User: The target is a type II toxin-antitoxin system YafQ family toxin from Prevotellaceae.

Target sequence: MELKVTTQFKKDLKRYKHHVNLMNSLEIVLCRLQEEGEVAPEYLPHPLRGDYKDCMECHVMDDFLLIWFDKSEPVIKLLRLGSHAELFGKGKKK

Starting antibody Fv, numbered sequentially along each chain: VH: EVQLVQSGAEVKKPGASVKVSCKASGYTFTKYNTYWVRQAPGQGLEWIGEINPRSGRTNFNEKFKSRATLTVDTSTSTAYLELSSLRSEDTAVYYCARGYYLKYWGQGTLVTVSS VL: DIQMTQSPSSLSASVGDRVTITCKASQNIYFFFAWFQQKPGKAPKGLIYSLSRLASGVPSRFSGSGSGTDFTLTISSLQPEDFATYYCQQYLDTPKTFGQGTKVEIK

Structure prediction before any mutation:
Amino acid sequence: MELKVTTQFKKDLKRYKHHVNLMNSLEIVLCRLQEEGEVAPEYLPHPLRGDYKDCMECHVMDDFLLIWFDKSEPVIKLLRLGSHAELFGKGKKK
Amino acid sequence: EVQLVQSGAEVKKPGASVKVSCKASGYTFTKYNTYWVRQAPGQGLEWIGEINPRSGRTNFNEKFKSRATLTVDTSTSTAYLELSSLRSEDTAVYYCARGYYLKYWGQGTLVTVSS
Amino acid sequence: DIQMTQSPSSLSASVGDRVTITCKASQNIYFFFAWFQQKPGKAPKGLIYSLSRLASGVPSRFSGSGSGTDFTLTISSLQPEDFATYYCQQYLDTPKTFGQGTKVEIK
Repeated sequence: MELKVTTQFKKDLKRYKHHVNLMNSLEIVLCRLQEEGEVAPEYLPHPLRGDYKDCMECHVMDDFLLIWFDKSEPVIKLLRLGSHAELFGKGKKK
Repeated sequence: EVQLVQSGAEVKKPGASVKVSCKASGYTFTKYNTYWVRQAPGQGLEWIGEINPRSGRTNFNEKFKSRATLTVDTSTSTAYLELSSLRSEDTAVYYCARGYYLKYWGQGTLVTVSS
Repeated sequence: DIQMTQSPSSLSASVGDRVTITCKASQNIYFFFAWFQQKPGKAPKGLIYSLSRLASGVPSRFSGSGSGTDFTLTISSLQPEDFATYYCQQYLDTPKTFGQGTKVEIK
């Protein structure tokens, strides 16, 4: 599998560029996603609904989420990285 | 064993087109994008573009977008680069490579553009 | 476009030497970074990906390190088969771009 970094994902990365633990965990998650097409169960992967139909989410660490679109084989599109509140807003889900 | 075998060297005149083939074996062709990279004599590497073998979707270096065409034939596990309106500065070795870190590369195809 | 600048352009070294090569990106590319080796007359070969991960079959004397803009390839004890040109690459953004290369020559 090959990762495509979207424009929004680049903006999200820039926001957290100094968060060393997040960047280290993200590298581990993305490496396995590229190699296996899935993330390890400890990152709690699950499908999303609504606006993120056909997308997956996992918990990279703490309250940080990764969202990707995995229906473009052999390419996985990286969509979002951020806290639940940033990605979904208060009171919104998925 | 992963292999990418490219077509032979080509000599072309300015204004002509060239089509380079890249036959893949030893891996599932549709599980990886195919990349195209060139190297002018004595120079470094330049990314031309890539193709998704399932969808046919391409990404190009803007420098080549108007002149380059990438295609695949999944029945033969073969990728193609066609470059039109050739100029002398297009003289280079053209490589295909398997996507995902470009671990595997073809042997290269020398394209010489001269009058 | 993201520019990748390598240093030095060339170096001379002896078998057994520790060799370091640097690469600077014009903007933060995080860990979307790779190193390639190219021997004369041959295609490039992937060496290191994701900043520091060795591709399969690459000897452990090779290591990669760095931060989001400054990256280093280290060969801990240079071997005869390591005389080659080395290229860095960013793969964060389109167009994917390579450094200009560092030629490692026998002293």

Advisor: All structures here are computed, and each effect reflects a model's assessment of the interface rather than a measurement.

User: What do heavy Y32N and R54Y do in the first trial?

Advisor: Predicted affinity decreases sharply. In CDR-H2, heavy R54 originally lies against target E73 and P74 and forms a salt bridge with E73, which neutral tyrosine cannot replace. Heavy Y32 only grazes target P74. The variant has no reliable pose, so blaming the charge is an inference.

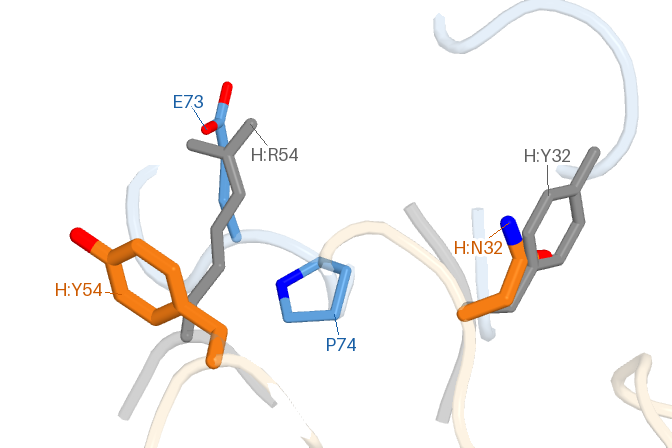
Heavy R54Y and Y32N near target E73 and P74, with old side chains gray, new ones orange and target residues blue. Throughout, dashed lines are the polar contacts of just the one model drawn; the discussion ignores those that don't recur across predictions.

User: What about heavy N52L with light Y30W?

Advisor: The pair ranks far lower and cannot be placed with confidence. Heavy N52 hydrogen bonds to the backbone of target S72 and E73, which a leucine side chain cannot do. Light Y30 rests against target L13 and K17 and bonds to the K14 backbone, a fit that bulkier tryptophan may spoil.

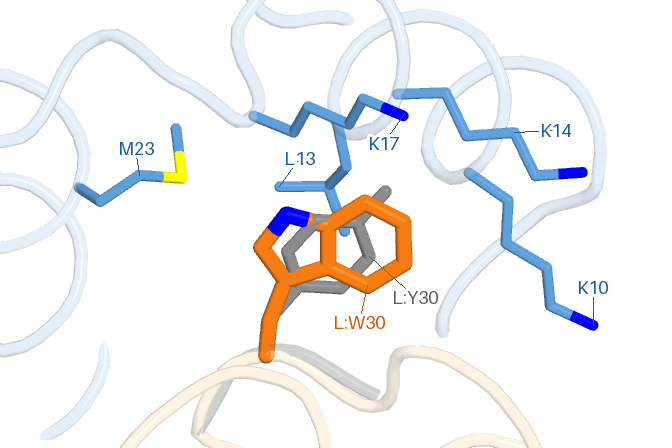
Light Y30W beside target K10, L13, K14, K17 and M23.

User: And heavy Y35H with light L92R?

Advisor: Predicted binding is much weaker. Histidine at heavy 35 keeps the hydrogen bond to target E2 but loses tyrosine's packing against it. Arginine at light 92 still touches target V5 and K10, but puts a positive charge near that lysine. Either change could contribute.

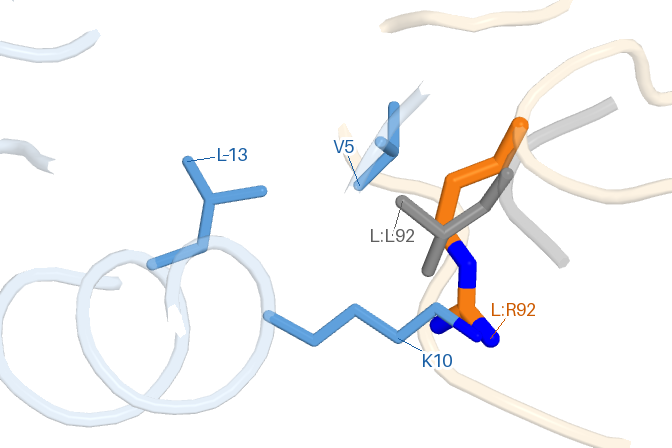
Light L92R beside target V5, K10 and L13.

User: How do heavy Y32W and light R53Y fare?

Advisor: They underperform badly in silico, leaving the pose uncertain. Light R53, in CDR-L2, forms a salt bridge with target E27 and leans on C31. Losing that charge pair is a plausible cause, though tryptophan also adds bulk at heavy 32.

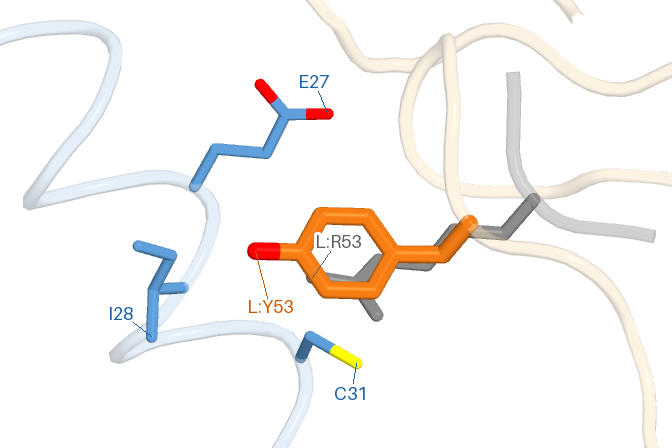
Light R53Y beside target E27, I28 and C31.

User: What happens with heavy R54H and light Y30D?

Advisor: The variant is predicted to bind far more weakly, with no dependable pose. Mostly neutral histidine is a poor substitute in the salt bridge to target E73. Aspartate might seem to suit target K14 and K17, but it lacks the ring that covers L13.

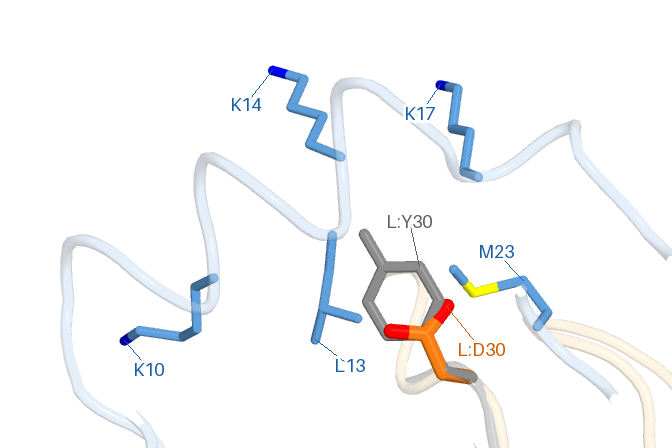
Light Y30D, overlaid on the earlier design's pose, near target K10, L13, K14, K17 and M23.

User: What if heavy Y32N is paired with light L92F?

Advisor: Predicted affinity increases, and this becomes the running best. In CDR-L3, phenylalanine keeps leucine's contacts with target V5 and K10 and also reaches L13, plausibly covering more nonpolar surface. Heavy N32 only brushes target M1 and P74, while heavy Y100 gains a backbone hydrogen bond to target E2. Since heavy Y32N is tolerated here, R54Y looks the likelier problem in the first trial.

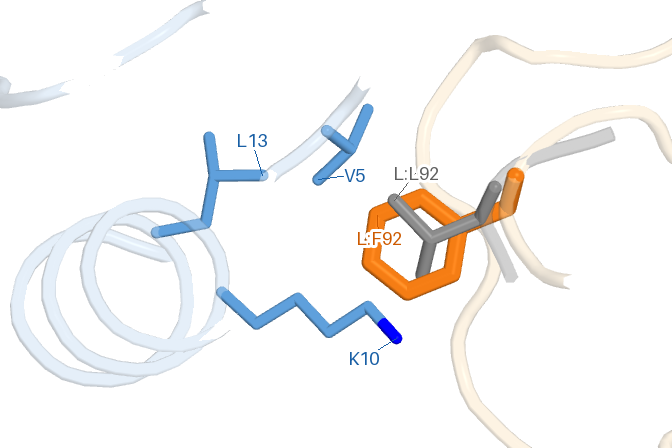
Light L92F beside target V5, K10 and L13.

User: From that design, what do heavy R57Y and G99L do?

Advisor: They rank far below the running best. Heavy 57 has no lasting target contact with either side chain, and leucine loses heavy G99's faint touch on target E2. Heavy Y100 loses its backbone bond to E2, and heavy R54 its packing against target P74. New links from heavy Y101 to target Q34 and light K96 to target E2 do not compensate. Replacing glycine may distort CDR-H3.

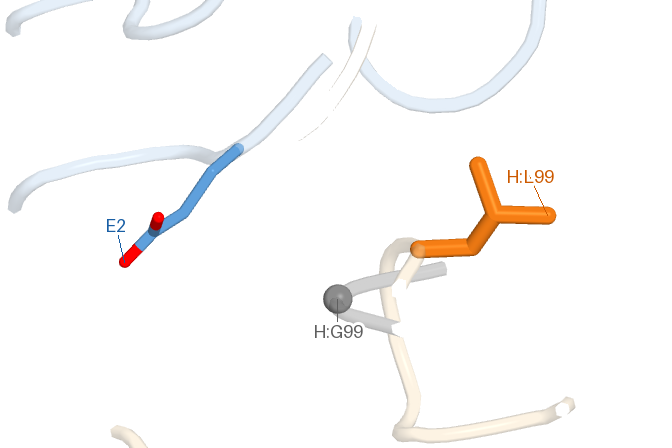
Heavy G99L beside target E2.

User: How about heavy N52L with light F32M?

Advisor: Predicted affinity decreases steeply, and no trustworthy pose emerges. Leucine again removes the side chain that bonds to the target S72 and E73 backbone, while flexible methionine replaces the ring against target V5. Both heavy N52L variants fare poorly, but neither isolates that mutation.

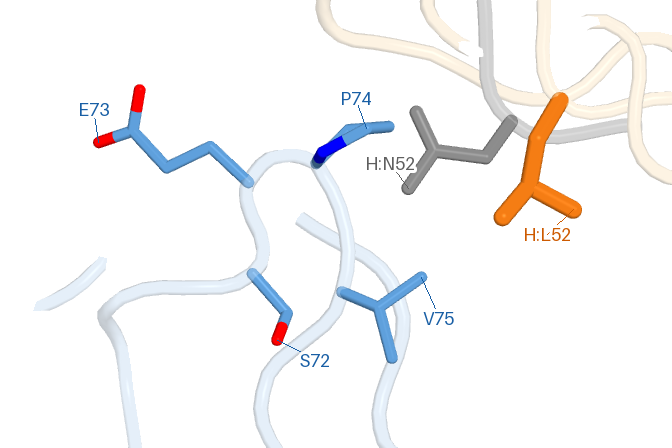
Heavy N52L beside target S72, E73, P74 and V75.

User: And heavy Y101W with light Y30R?

Advisor: This variant ranks much lower, and its placement is unresolved. Heavy Y101 sits against target Q34, where tryptophan may be too large. Arginine at light 30 gives up the tyrosine ring and could be repelled by target K14 and K17.

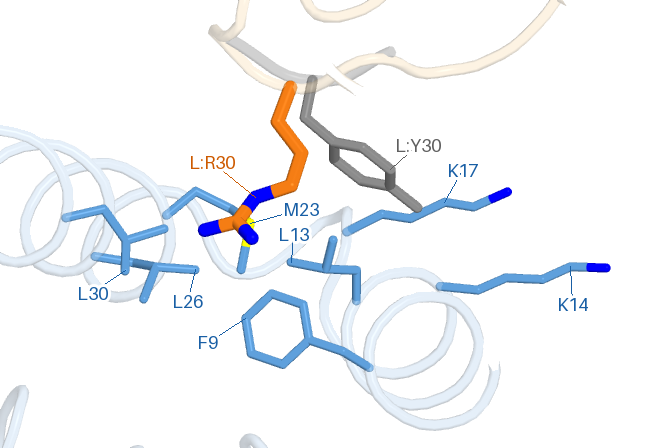
Light Y30R, overlaid on the earlier design's pose, near target F9, L13, K14, K17, M23, L26 and L30.

User: What comes of heavy P53A and light F31N?

Advisor: Predicted binding is far weaker, without a convincing pose. Heavy P53 nestles against target P74, and light F31 covers target L26, E27 and L30 on a helix. Smaller alanine and polar asparagine probably sacrifice nonpolar contact at both sites.

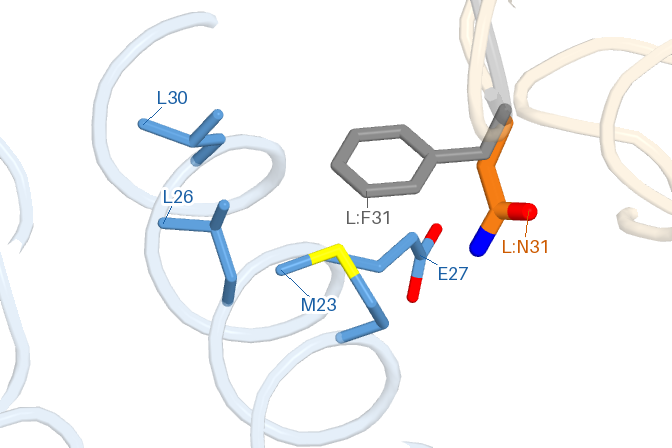
Light F31N, overlaid on the earlier design's pose, near target M23, L26, E27 and L30.

User: What do light D93E and K96Y do?

Advisor: The design is predicted to bind more tightly and becomes the running best. Glutamate preserves light 93's packing and salt bridge with target K10. Light K96 has no persistent contact, whereas tyrosine hydrogen bonds to target K4. Heavy E50 also gains a salt bridge to K4, and a backbone bond to target E2 now comes from heavy N33 instead of Y100. Removing a positive charge may make K4 easier to accommodate, though the mutations are not separated.

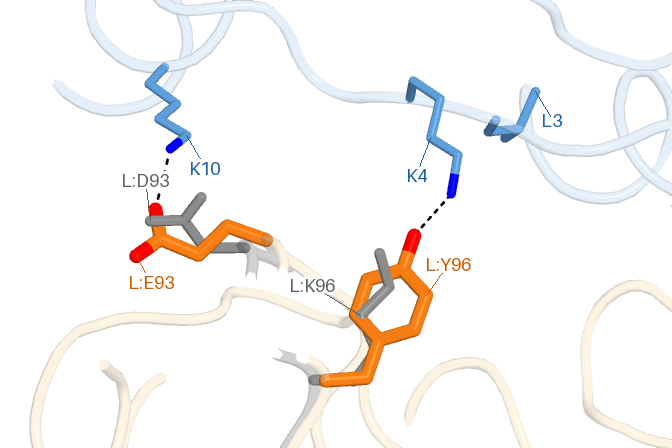
Light D93E and K96Y beside target L3, K4 and K10.

User: Building on that, what about heavy Y100G and light N28E?

Advisor: The pair outperforms the running best in silico and replaces it. Heavy 100 gives up its packing against target Q34 and E35 and its backbone bond to Q34, bonding instead through its backbone to target E2. Heavy N32 and N33 lose their bonds to E2, and heavy E50 comes near that like charge. Meanwhile, heavy Y101 settles against target Q34 and light Y30 reaches target M23. Glycine may let CDR-H3 fit better. Light 28 only skims target K17 before and after, though glutamate could add some attraction.

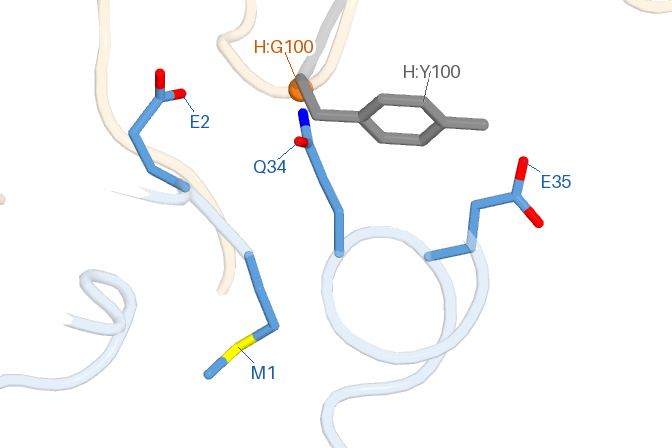
Heavy Y100G beside target M1, E2, Q34 and E35.

User: How do light Y30S and F32L compare?

Advisor: Predicted affinity decreases greatly. Serine just brushes target L13, losing tyrosine's contacts with K17, M23 and the K14 backbone. Leucine at light 32 meets target L3 instead of V5. Light F31 trades target L26 for C31, and light S50 and R53 both lose their hold on target E27, despite new bonding from heavy N33 to target E2. Shrinking these CDR-L1 residues seems to unsettle their neighbors too.

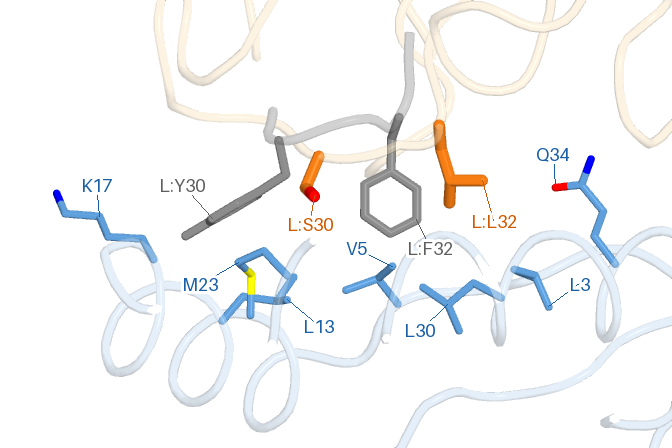
Light Y30S and F32L near target L3, V5, L13, K17, M23, L30 and Q34.

User: And light Y30F with F32Y?

Advisor: This also ranks far lower. Phenylalanine at light 30 touches target L13, K14 and K17 but loses M23 and the hydrogen bond to the K14 backbone. Tyrosine at light 32 still meets target V5, bringing a hydroxyl to a nonpolar spot. Either the missing hydroxyl or the added one could be costly.

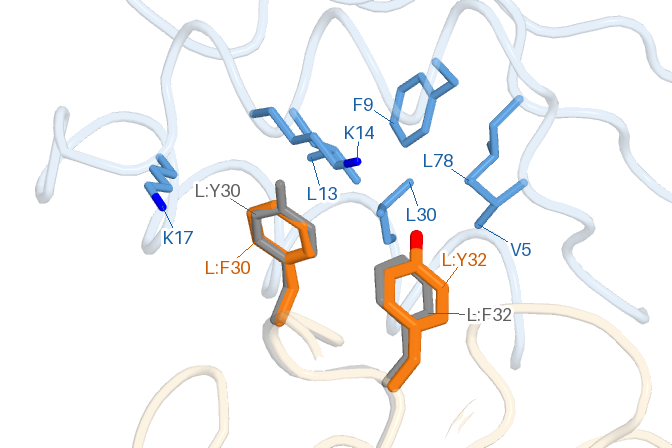
Light Y30F and F32Y near target V5, F9, L13, K14, K17, L30 and L78.

User: What if heavy N32Y and light F92L restore the original residues?

Advisor: Predicted binding is essentially unchanged, so the running best stays. Light 92 loses target L13 but keeps V5 and K10. Heavy 32 remains marginal, grazing target E2 and P74 instead of M1 and P74, and heavy Y35 gains a hydrogen bond to target K4. The earlier benefit of this pair apparently depends on the surrounding residues.

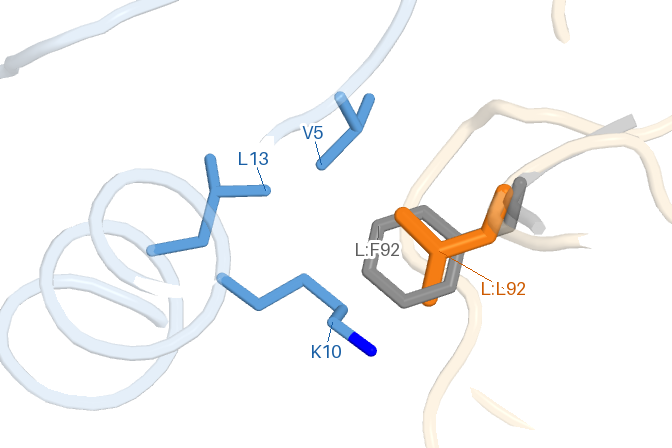
Light F92L beside target V5, K10 and L13.

User: Which design is best overall?

Advisor: The one carrying heavy Y32N and Y100G with light N28E, L92F, D93E and K96Y. It ranks far higher than the start, with a confidently predicted interface.

Final sequence: VH: EVQLVQSGAEVKKPGASVKVSCKASGYTFTKNNTYWVRQAPGQGLEWIGEINPRSGRTNFNEKFKSRATLTVDTSTSTAYLELSSLRSEDTAVYYCARGGYLKYWGQGTLVTVSS VL: DIQMTQSPSSLSASVGDRVTITCKASQEIYFFFAWFQQKPGKAPKGLIYSLSRLASGVPSRFSGSGSGTDFTLTISSLQPEDFATYYCQQYFETPYTFGQGTKVEIK

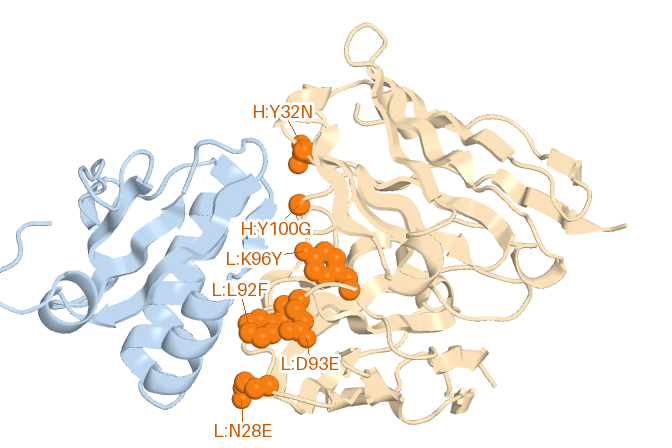
The final complex, with the target pale blue, the binder pale orange and side chains that differ from the start as orange spheres.

User: What does this target want from a binder?

Advisor: The predictions favor aromatic cover for target V5, L13, M23, L26 and L30: tyrosine at light 30, with its backbone bond to target K14, and phenylalanine at light 31 and 32. Light 92 accepts phenylalanine or leucine.

Around that patch, they favor polar partners: an acid at light 93 for target K10, light Y96 and heavy E50 for target K4, light S50 and R53 for target E27, and light Y49 for target E35. Heavy Y35 and the G100 backbone meet target E2, and heavy Y101 lies against target Q34 and E35. Heavy N52, P53 and R54 hold the target's S72 to P74 loop.

Because mutations come in pairs, individual preferences remain inferences. The predictions argue against altering the CDR-L1 aromatics, adding positive charge near target lysines, putting bulk at heavy 99, or removing heavy N52, heavy R54 or light R53.